The target is a chemotaxis protein from Sphingomonadales, possibly just one domain of it.

Target sequence: MSAPAISVASPELGEALAGELERASRLLGELAFELGSDETTLRRHLTGLQSIDHVTQIMLNIATVLRAGEGTDQLAGVTLEDVAGRLRASLN

Starting nanobody, numbered sequentially rather than by an antibody scheme: QVQLQESGGGLVQAGGSLRLSCAGSGRTSSIGLMAWFRQAPGKEREFVSSIFILSGLTVYRDSVKGRFTIARDNAANAVYLQMNSLKPEDTAVYYCAALQKDDGELYWGQGTQVTVSS

Modelled complex:
């Protein structure tokens, strides 16, 4: 009996889902432009810009997991420790 | 406080390239975003590009998209602006800015001159 590998979908579906997350991160880039394209808006929207940064990190970390194949440490590229911890807990 | 120092400006022919650097010192651990602005003679300072330090998300004004690339080096507490296919209209003093999360303040460097001759 071996521990199950982390698996989310076929390699093809995993790649497609990662692509959608990357597309979503680019849409957040468009919002970041609206909120931070001058000195006044940068100051006014600090909390929103920080949220965009955090959500983008989460989405790109998940995209990394979706692209990792079975037989590798699927969480090796996850840079947020709390995201890695939650993912490990959910998969056991 | 945060101190920012730009470098890499200079004179270049149209179509050429320059790479600007901005090094941060002081209380840099809470910087959430770094940006480049520029100011041409007789004009208001305008946004060029920014990068979120943790996520790496990048933002560009439309007129530089595809020609300029912002990148970060977190180990060096630095950001870079690679400027390719330079045009005379890119002539300006380029300023580095950092948004510090702890106090909500935007910190500025002294600027570096970029001059693009036709």
């Amino acid at each position: 009996m071996s521990a199950p590998a982390i698996s989310v979908a076929s390699p093809e579906l995993g790649e497609a889902l990662a692509g959608e997350l990357e597309r979503a991160s680019r849409l957040l880039g468009e919002l970041a432009f609206e909120l931070g394209s001058d000195e006044t808006t940068l100051r006014r929207h600090l909390t929103g810009l920080q949220s965009i940064d955090h959500v983008t990190q989460i989405m790109l970390n998940i995209a990394t997991v979706l692209r990792a194949g079975e037989g590798t440490d699927q969480l090796a590229g996850v840079t947020l420790e709390d995201v890695a911890g939650r993912l490990r807990a959910s998969l056991n | 406080q945060v101190q920012l120092q730009e470098s890499g400006g200079g004179l270049v022919q149209a179509g050429g390239s320059l790479r600007l650097s901005c090094a941060g010192s002081g209380r840099t651990s809470s910087i959430g975003l770094m940006a480049w602005f520029r100011q041409a003679p007789g004009k208001e300072r305008e946004f060029v590009s920014s990068i979120f330090i943790l996520s790496g998300l990048t933002v560009y004004r439309d007129s530089v998209k595809g020609r300029f690339t912002i990148a970060r080096d977190n180990a060096a507490n630095a950001v870079y602006l690679q400027m390719n296919s330079l045009k005379p209209e890119d002539t300006a003093v380029y300023y580095c800015a950092a948004l510090q999360k702890d106090d909500g303040e935007l910190y500025w460097g002294q600027g570096t001159q970029v001059t693009v001759s036709s």

All structures and binding outcomes here are computed predictions, and none has been measured experimentally.

The first variant, Leu99Phe in the nanobody's CDR3, leaves predicted binding about the same. Leucine rests against target Leu46, and the larger ring keeps that contact while also reaching target Gln50. Meanwhile, target Glu39 gains a contact with binder Phe37 and loses one with binder Leu106. The extra reach brings no net benefit, so the starting design remains the parent sequence, on which the next variant is built.

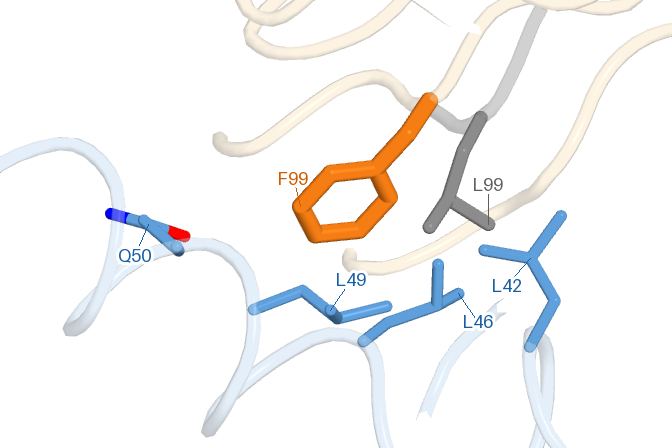
Leu99Phe, with the old side chain in gray, the new one in orange, and target Leu42, Leu46, Leu49 and Gln50 in blue. Each close-up shows one of several predicted models, with close polar atoms joined by dashes; the discussion ignores those that don't recur across predictions.

With Phe52Trp in CDR2, predicted binding is weaker. The phenylalanine lies against target Ala32, Leu49 and Asp53, a partly hydrophobic patch that suits an aromatic ring. The tryptophan variant cannot be placed reliably on the target, so its contacts are unknown. A reasonable inference is that the larger indole does not fit the space.

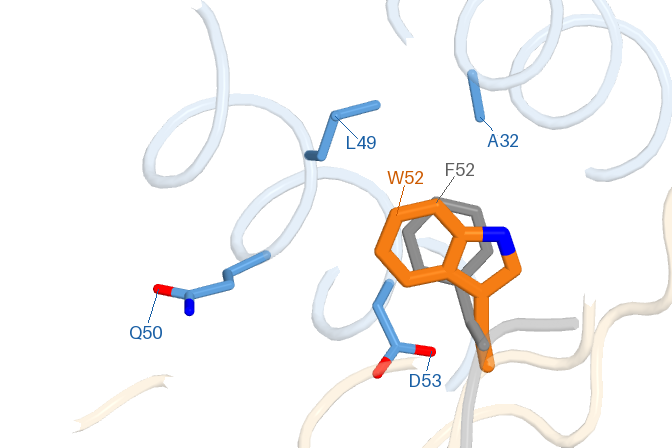
Phe52Trp beside target Ala32, Leu49, Gln50 and Asp53.

Ile53Ser, also in CDR2, comes out ahead in the prediction. Both isoleucine and serine only graze target Asp53, and the contact gained is elsewhere, between binder Phe37 and target Glu39. These contacts do not really explain the improvement, though a small polar residue may let the loop settle more comfortably. Ser53 becomes part of the parent sequence.

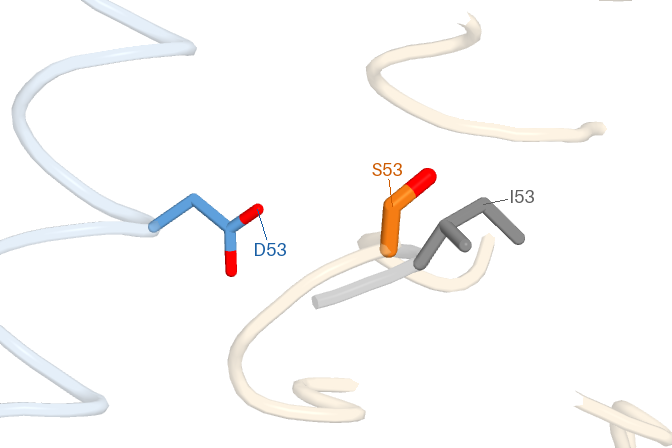
Ile53Ser with target Asp53.

The CDR3 replacement Gln100His is predicted to be harmless, but no help. Glutamine has only marginal contact with target Leu46, and the same is true of histidine. Exchanging polar side chains at the fringe of the interface seems to matter little, and the parent sequence keeps Gln100.

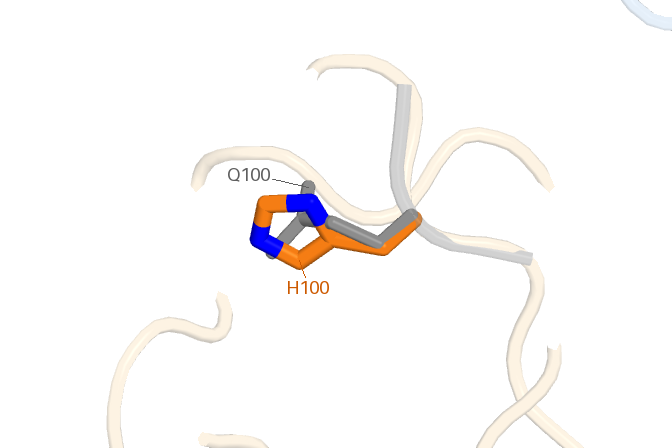
Gln100His, with no target residue close enough to be drawn.

The modelled interaction gets much weaker with Ser55Asn in CDR2. Ser55 hydrogen-bonds to target Asp53, including through a backbone interaction, and fits against target Asp53, Thr56 and Gln57. With asparagine there is no dependable model of the complex. An amide can form hydrogen bonds too, but it is longer and bulkier than serine's hydroxyl and probably cannot reproduce this close geometry.

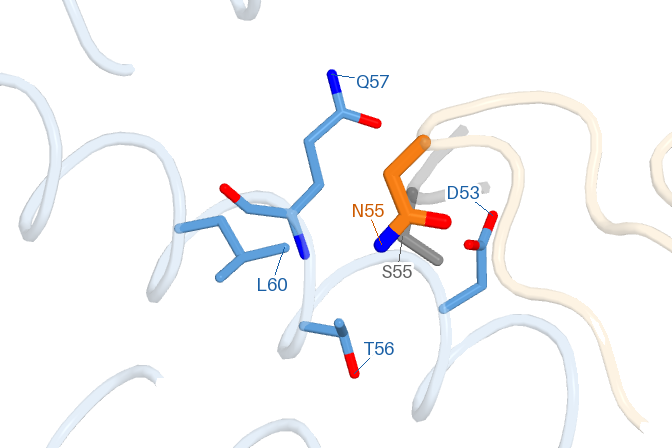
Ser55Asn among target Asp53, Thr56, Gln57 and Leu60.

Phe52Pro makes the nanobody far less likely to bind, by the model. The ring that covers target Ala32, Leu49 and Asp53 is gone, and no convincing bound arrangement emerges. Proline offers much less surface and also constrains the CDR2 backbone, and either effect could be responsible. Together with the tryptophan result, this suggests a site well matched to phenylalanine's size and shape.

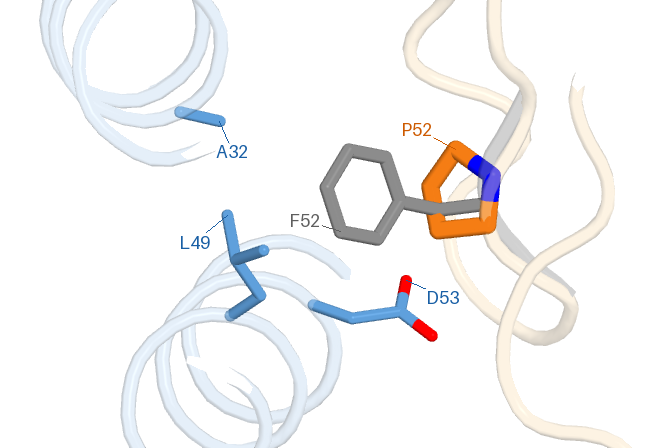
Phe52Pro next to target Ala32, Leu49 and Asp53.

Lys101His in CDR3 comes out level with the parent sequence in the prediction. Lysine leans on target Gln50, whereas histidine keeps that contact, adds a hydrogen bond to it and touches target Leu46. A new hydrogen bond need not be a net gain, perhaps because its partners give up bonds to water to form it. Lys101 stays.

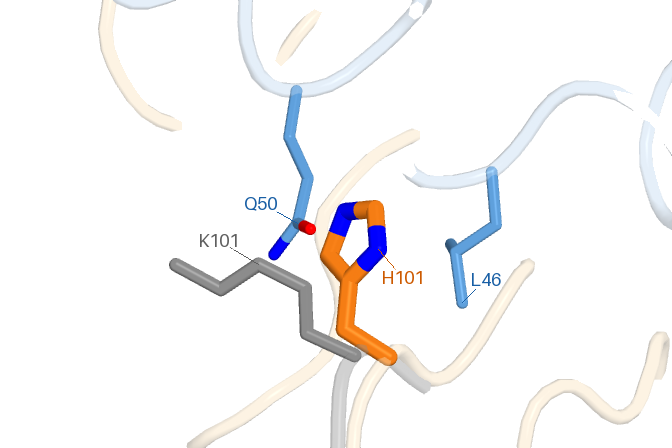
Lys101His with target Leu46 and Gln50.

For Ser55Asp, predicted binding is much weaker. Serine's hydrogen bonding to target Asp53 gives way to a complex too uncertain to interpret. The replacement would put a carboxylate beside the target's own, so repulsion is plausible. However, neutral asparagine also does badly here, which points to the loss of the small hydroxyl side chain as the shared cause.

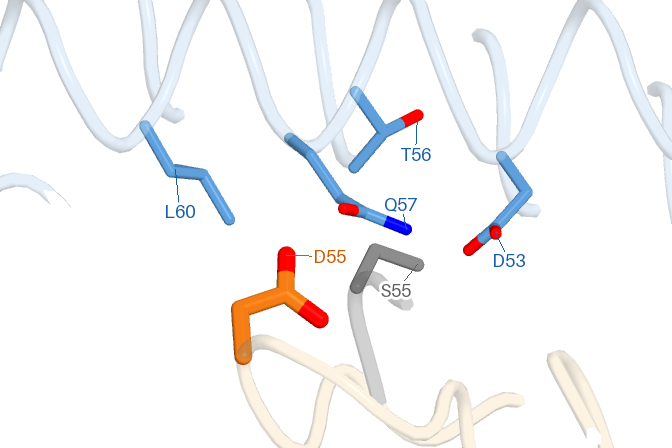
Ser55Asp among target Asp53, Thr56, Gln57 and Leu60.

Leu99Gly makes little difference to the modelled interaction. Where leucine presses on target Leu46, glycine only brushes target Leu46 and Gln50. Binder Leu33 picks up a contact with Leu46, which may compensate, while binder Ser55 and Leu106 stop packing against target Asp53 and Glu39, respectively. The leucine side chain thus appears dispensable, but removing it gains nothing and the parent sequence retains it.

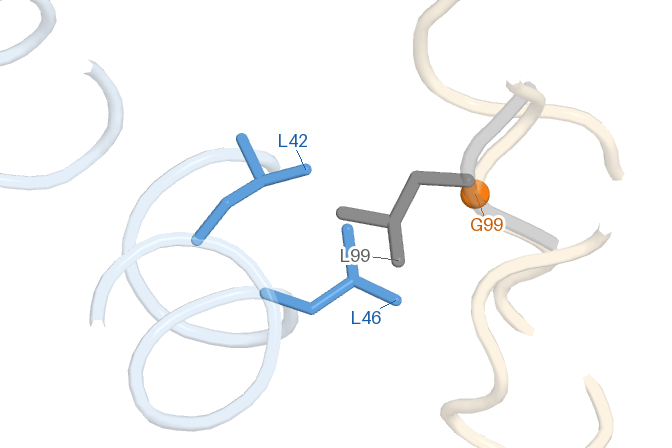
Leu99Gly beside target Leu42 and Leu46.

In CDR1, Leu33Phe is predicted to be neither helpful nor harmful. The leucine touches target Leu42, and phenylalanine extends along the same hydrophobic helix face to Leu46 and Leu49. Binder Leu99 also gains a contact with target Gln50. Against this, packing is lost between binder Ser55 and target Asp53, and between binder Leu106 and target Glu39. The gains and losses may cancel, and the replacement is not carried forward.

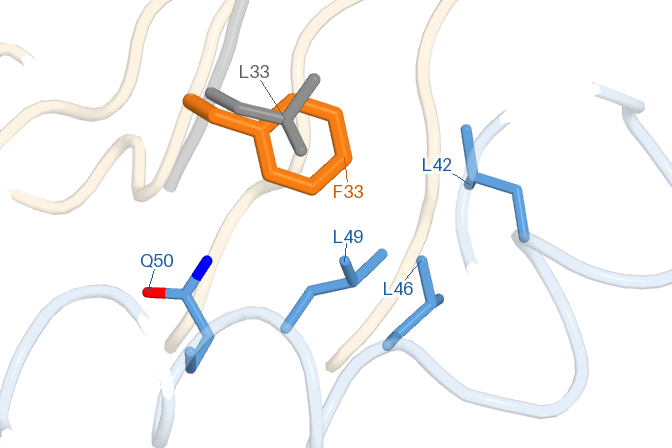
Leu33Phe with target Leu42, Leu46, Leu49 and Gln50.

The CDR2 variant Leu57Pro falls far behind in the prediction. Leucine lies over target Gly29, where the absence of a side chain lets it approach the helix closely. The proline variant has no trustworthy placement on the target. Proline shortens the side chain's reach and removes a backbone NH, so it may both uncover this spot and distort the loop that carries binder Ser55.

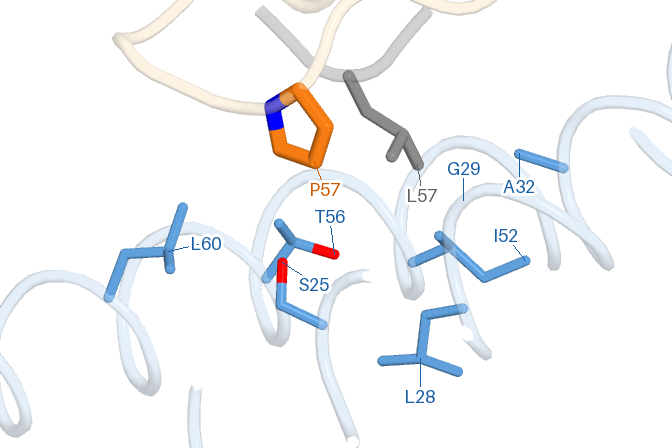
Leu57Pro with target Ser25, Leu28, Gly29, Ala32, Ile52, Thr56 and Leu60.

Gly104Trp in CDR3 is predicted to be very harmful. Glycine only skims target Arg43 and Leu46, yet with tryptophan the model cannot settle on a bound position. There may be no room for so large a side chain, or the loop may need a backbone shape that glycine adopts most easily. Light contact does not mean that a position is free to change.

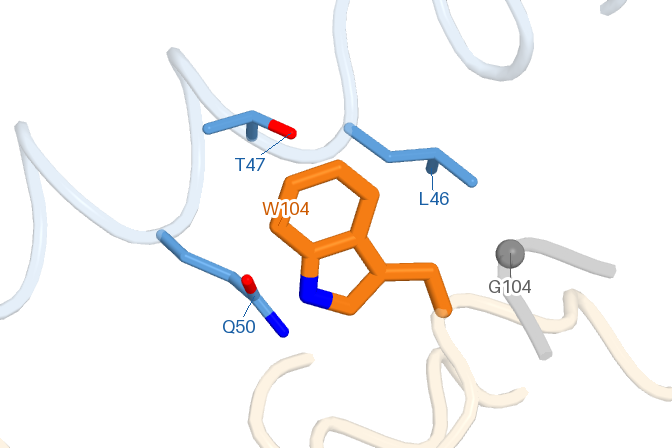
Gly104Trp near target Leu46, Thr47 and Gln50.

With Leu99Lys, the modelled interaction gets far weaker. Leucine sits against target Leu46, while the lysine variant yields no reliable complex. Because both phenylalanine and glycine are tolerated here, neither size nor the loss of leucine is a likely explanation. More probably the positive charge is unwelcome beside target Leu42 and Leu46, with the like charge of target Arg43 nearby.

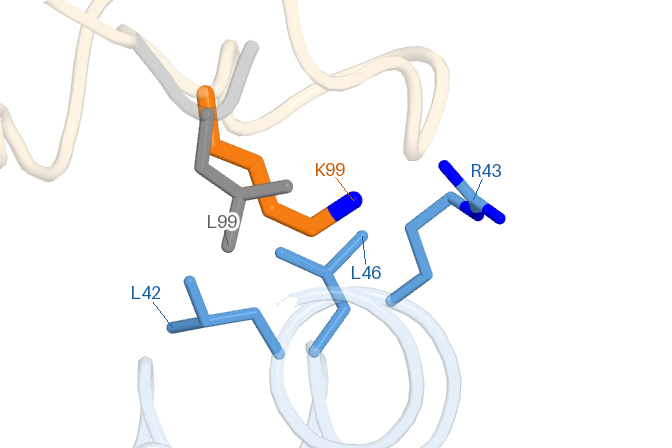
Leu99Lys laid onto the earlier design's pose, with target Leu42, Arg43 and Leu46.

Predicted binding is weaker for Leu57Ile. Isoleucine preserves leucine's contact with target Gly29 and adds target Thr56, but binder Phe47 loses touch with target Phe33, as does binder Ser55 with target Gln57. Branching closer to the backbone may shift how this part of the nanobody sits. Hydrophobicity alone does not seem sufficient here, and Leu57 stays in the parent sequence.

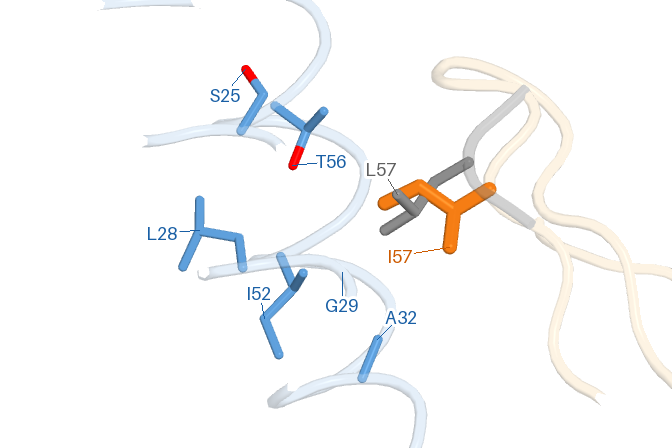
Leu57Ile with target Ser25, Leu28, Gly29, Ala32, Ile52 and Thr56.

Gly32Ala in CDR1 makes predicted binding much stronger. Glycine has only glancing contact with target Asp53, and alanine extends that light touch to target Leu46 and Gln50. Binder Leu99 also comes to rest on target Leu42. These modest changes hardly account for so large a gain, but the methyl group may fill a small gap or steady the loop by restricting its backbone. Ala32 joins Ser53 in the parent sequence.

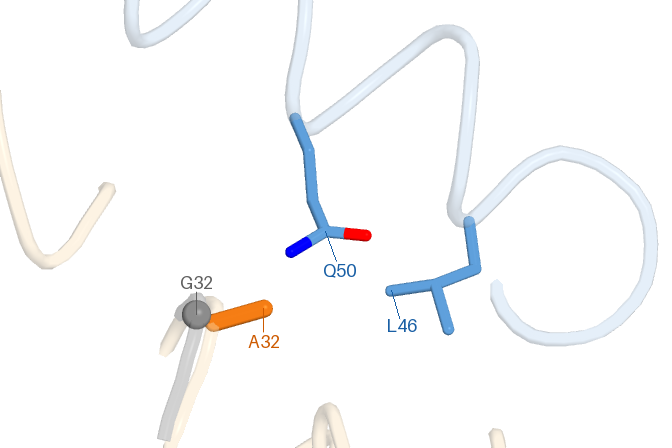
Gly32Ala beside target Leu46 and Gln50.

Ser29Asp, also in CDR1, leaves the nanobody about as likely to bind, by the model. Neither serine nor aspartate makes a consistent contact with the target. A salt bridge appears elsewhere, between binder Glu105 and target Arg43, without improving the prediction, so the parent sequence keeps Ser29.

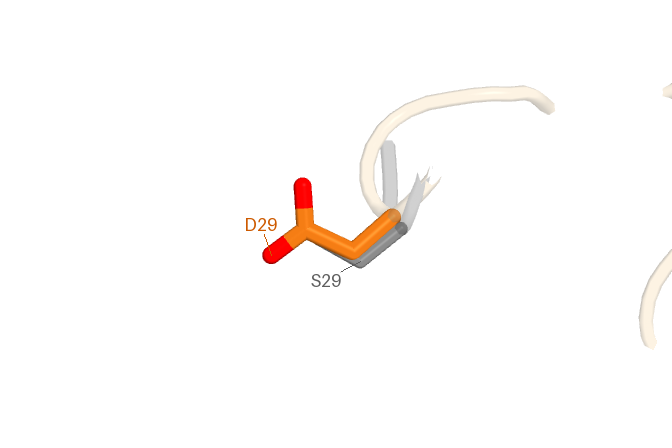
Ser29Asp, with no target residue near enough to be drawn.

The best design overall carries Gly32Ala and Ile53Ser. Its predicted binding is much stronger than that of the starting nanobody, although the modelled interface is only moderately certain.

Final sequence: QVQLQESGGGLVQAGGSLRLSCAGSGRTSSIALMAWFRQAPGKEREFVSSIFSLSGLTVYRDSVKGRFTIARDNAANAVYLQMNSLKPEDTAVYYCAALQKDDGELYWGQGTQVTVSS

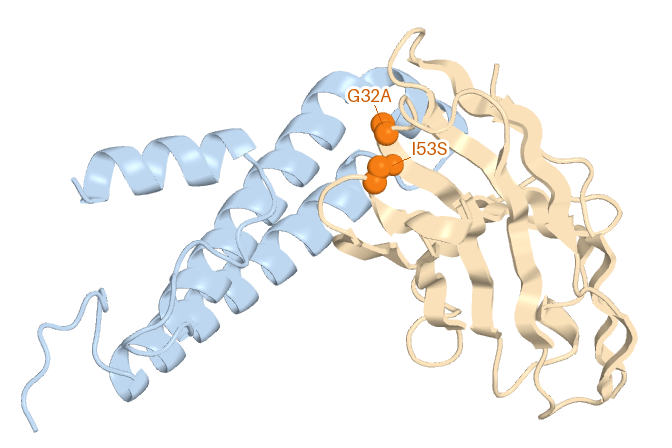
The whole final complex, with the target in pale blue, the binder in pale orange, and the side chains changed by Gly32Ala and Ile53Ser as orange spheres.

The predictions favor a binder that covers the hydrophobic faces of this target's helices and hydrogen-bonds to its Asp53. CDR2 is especially demanding. It does best with phenylalanine at 52 against target Ala32 and Leu49, the small hydroxyl of serine at 55 against target Asp53, and leucine at 57 over target Gly29. In the final model, binder Leu54 adds a backbone hydrogen bond to target Asp53, and binder Val59 meets target Phe33, though neither position is varied here.

The surface around target Leu42, Leu46 and Gln50 appears more forgiving. Binder Leu33, Leu99 and Lys101 cover it, and the predictions accept phenylalanine at 33, phenylalanine or glycine at 99, and histidine at 101, without rewarding any added contacts. Target Glu39 is met by binder Phe37, Leu106 and Trp108 and by a salt bridge from binder Arg45, all of which are untested by replacement.

The predicted gains come from small side chains at binder positions that hardly touch the target, alanine at 32 and serine at 53. The predictions argue against tryptophan or proline at 52, asparagine or aspartate at 55, proline or isoleucine at 57, a positive charge at 99, and a bulky residue in place of Gly104.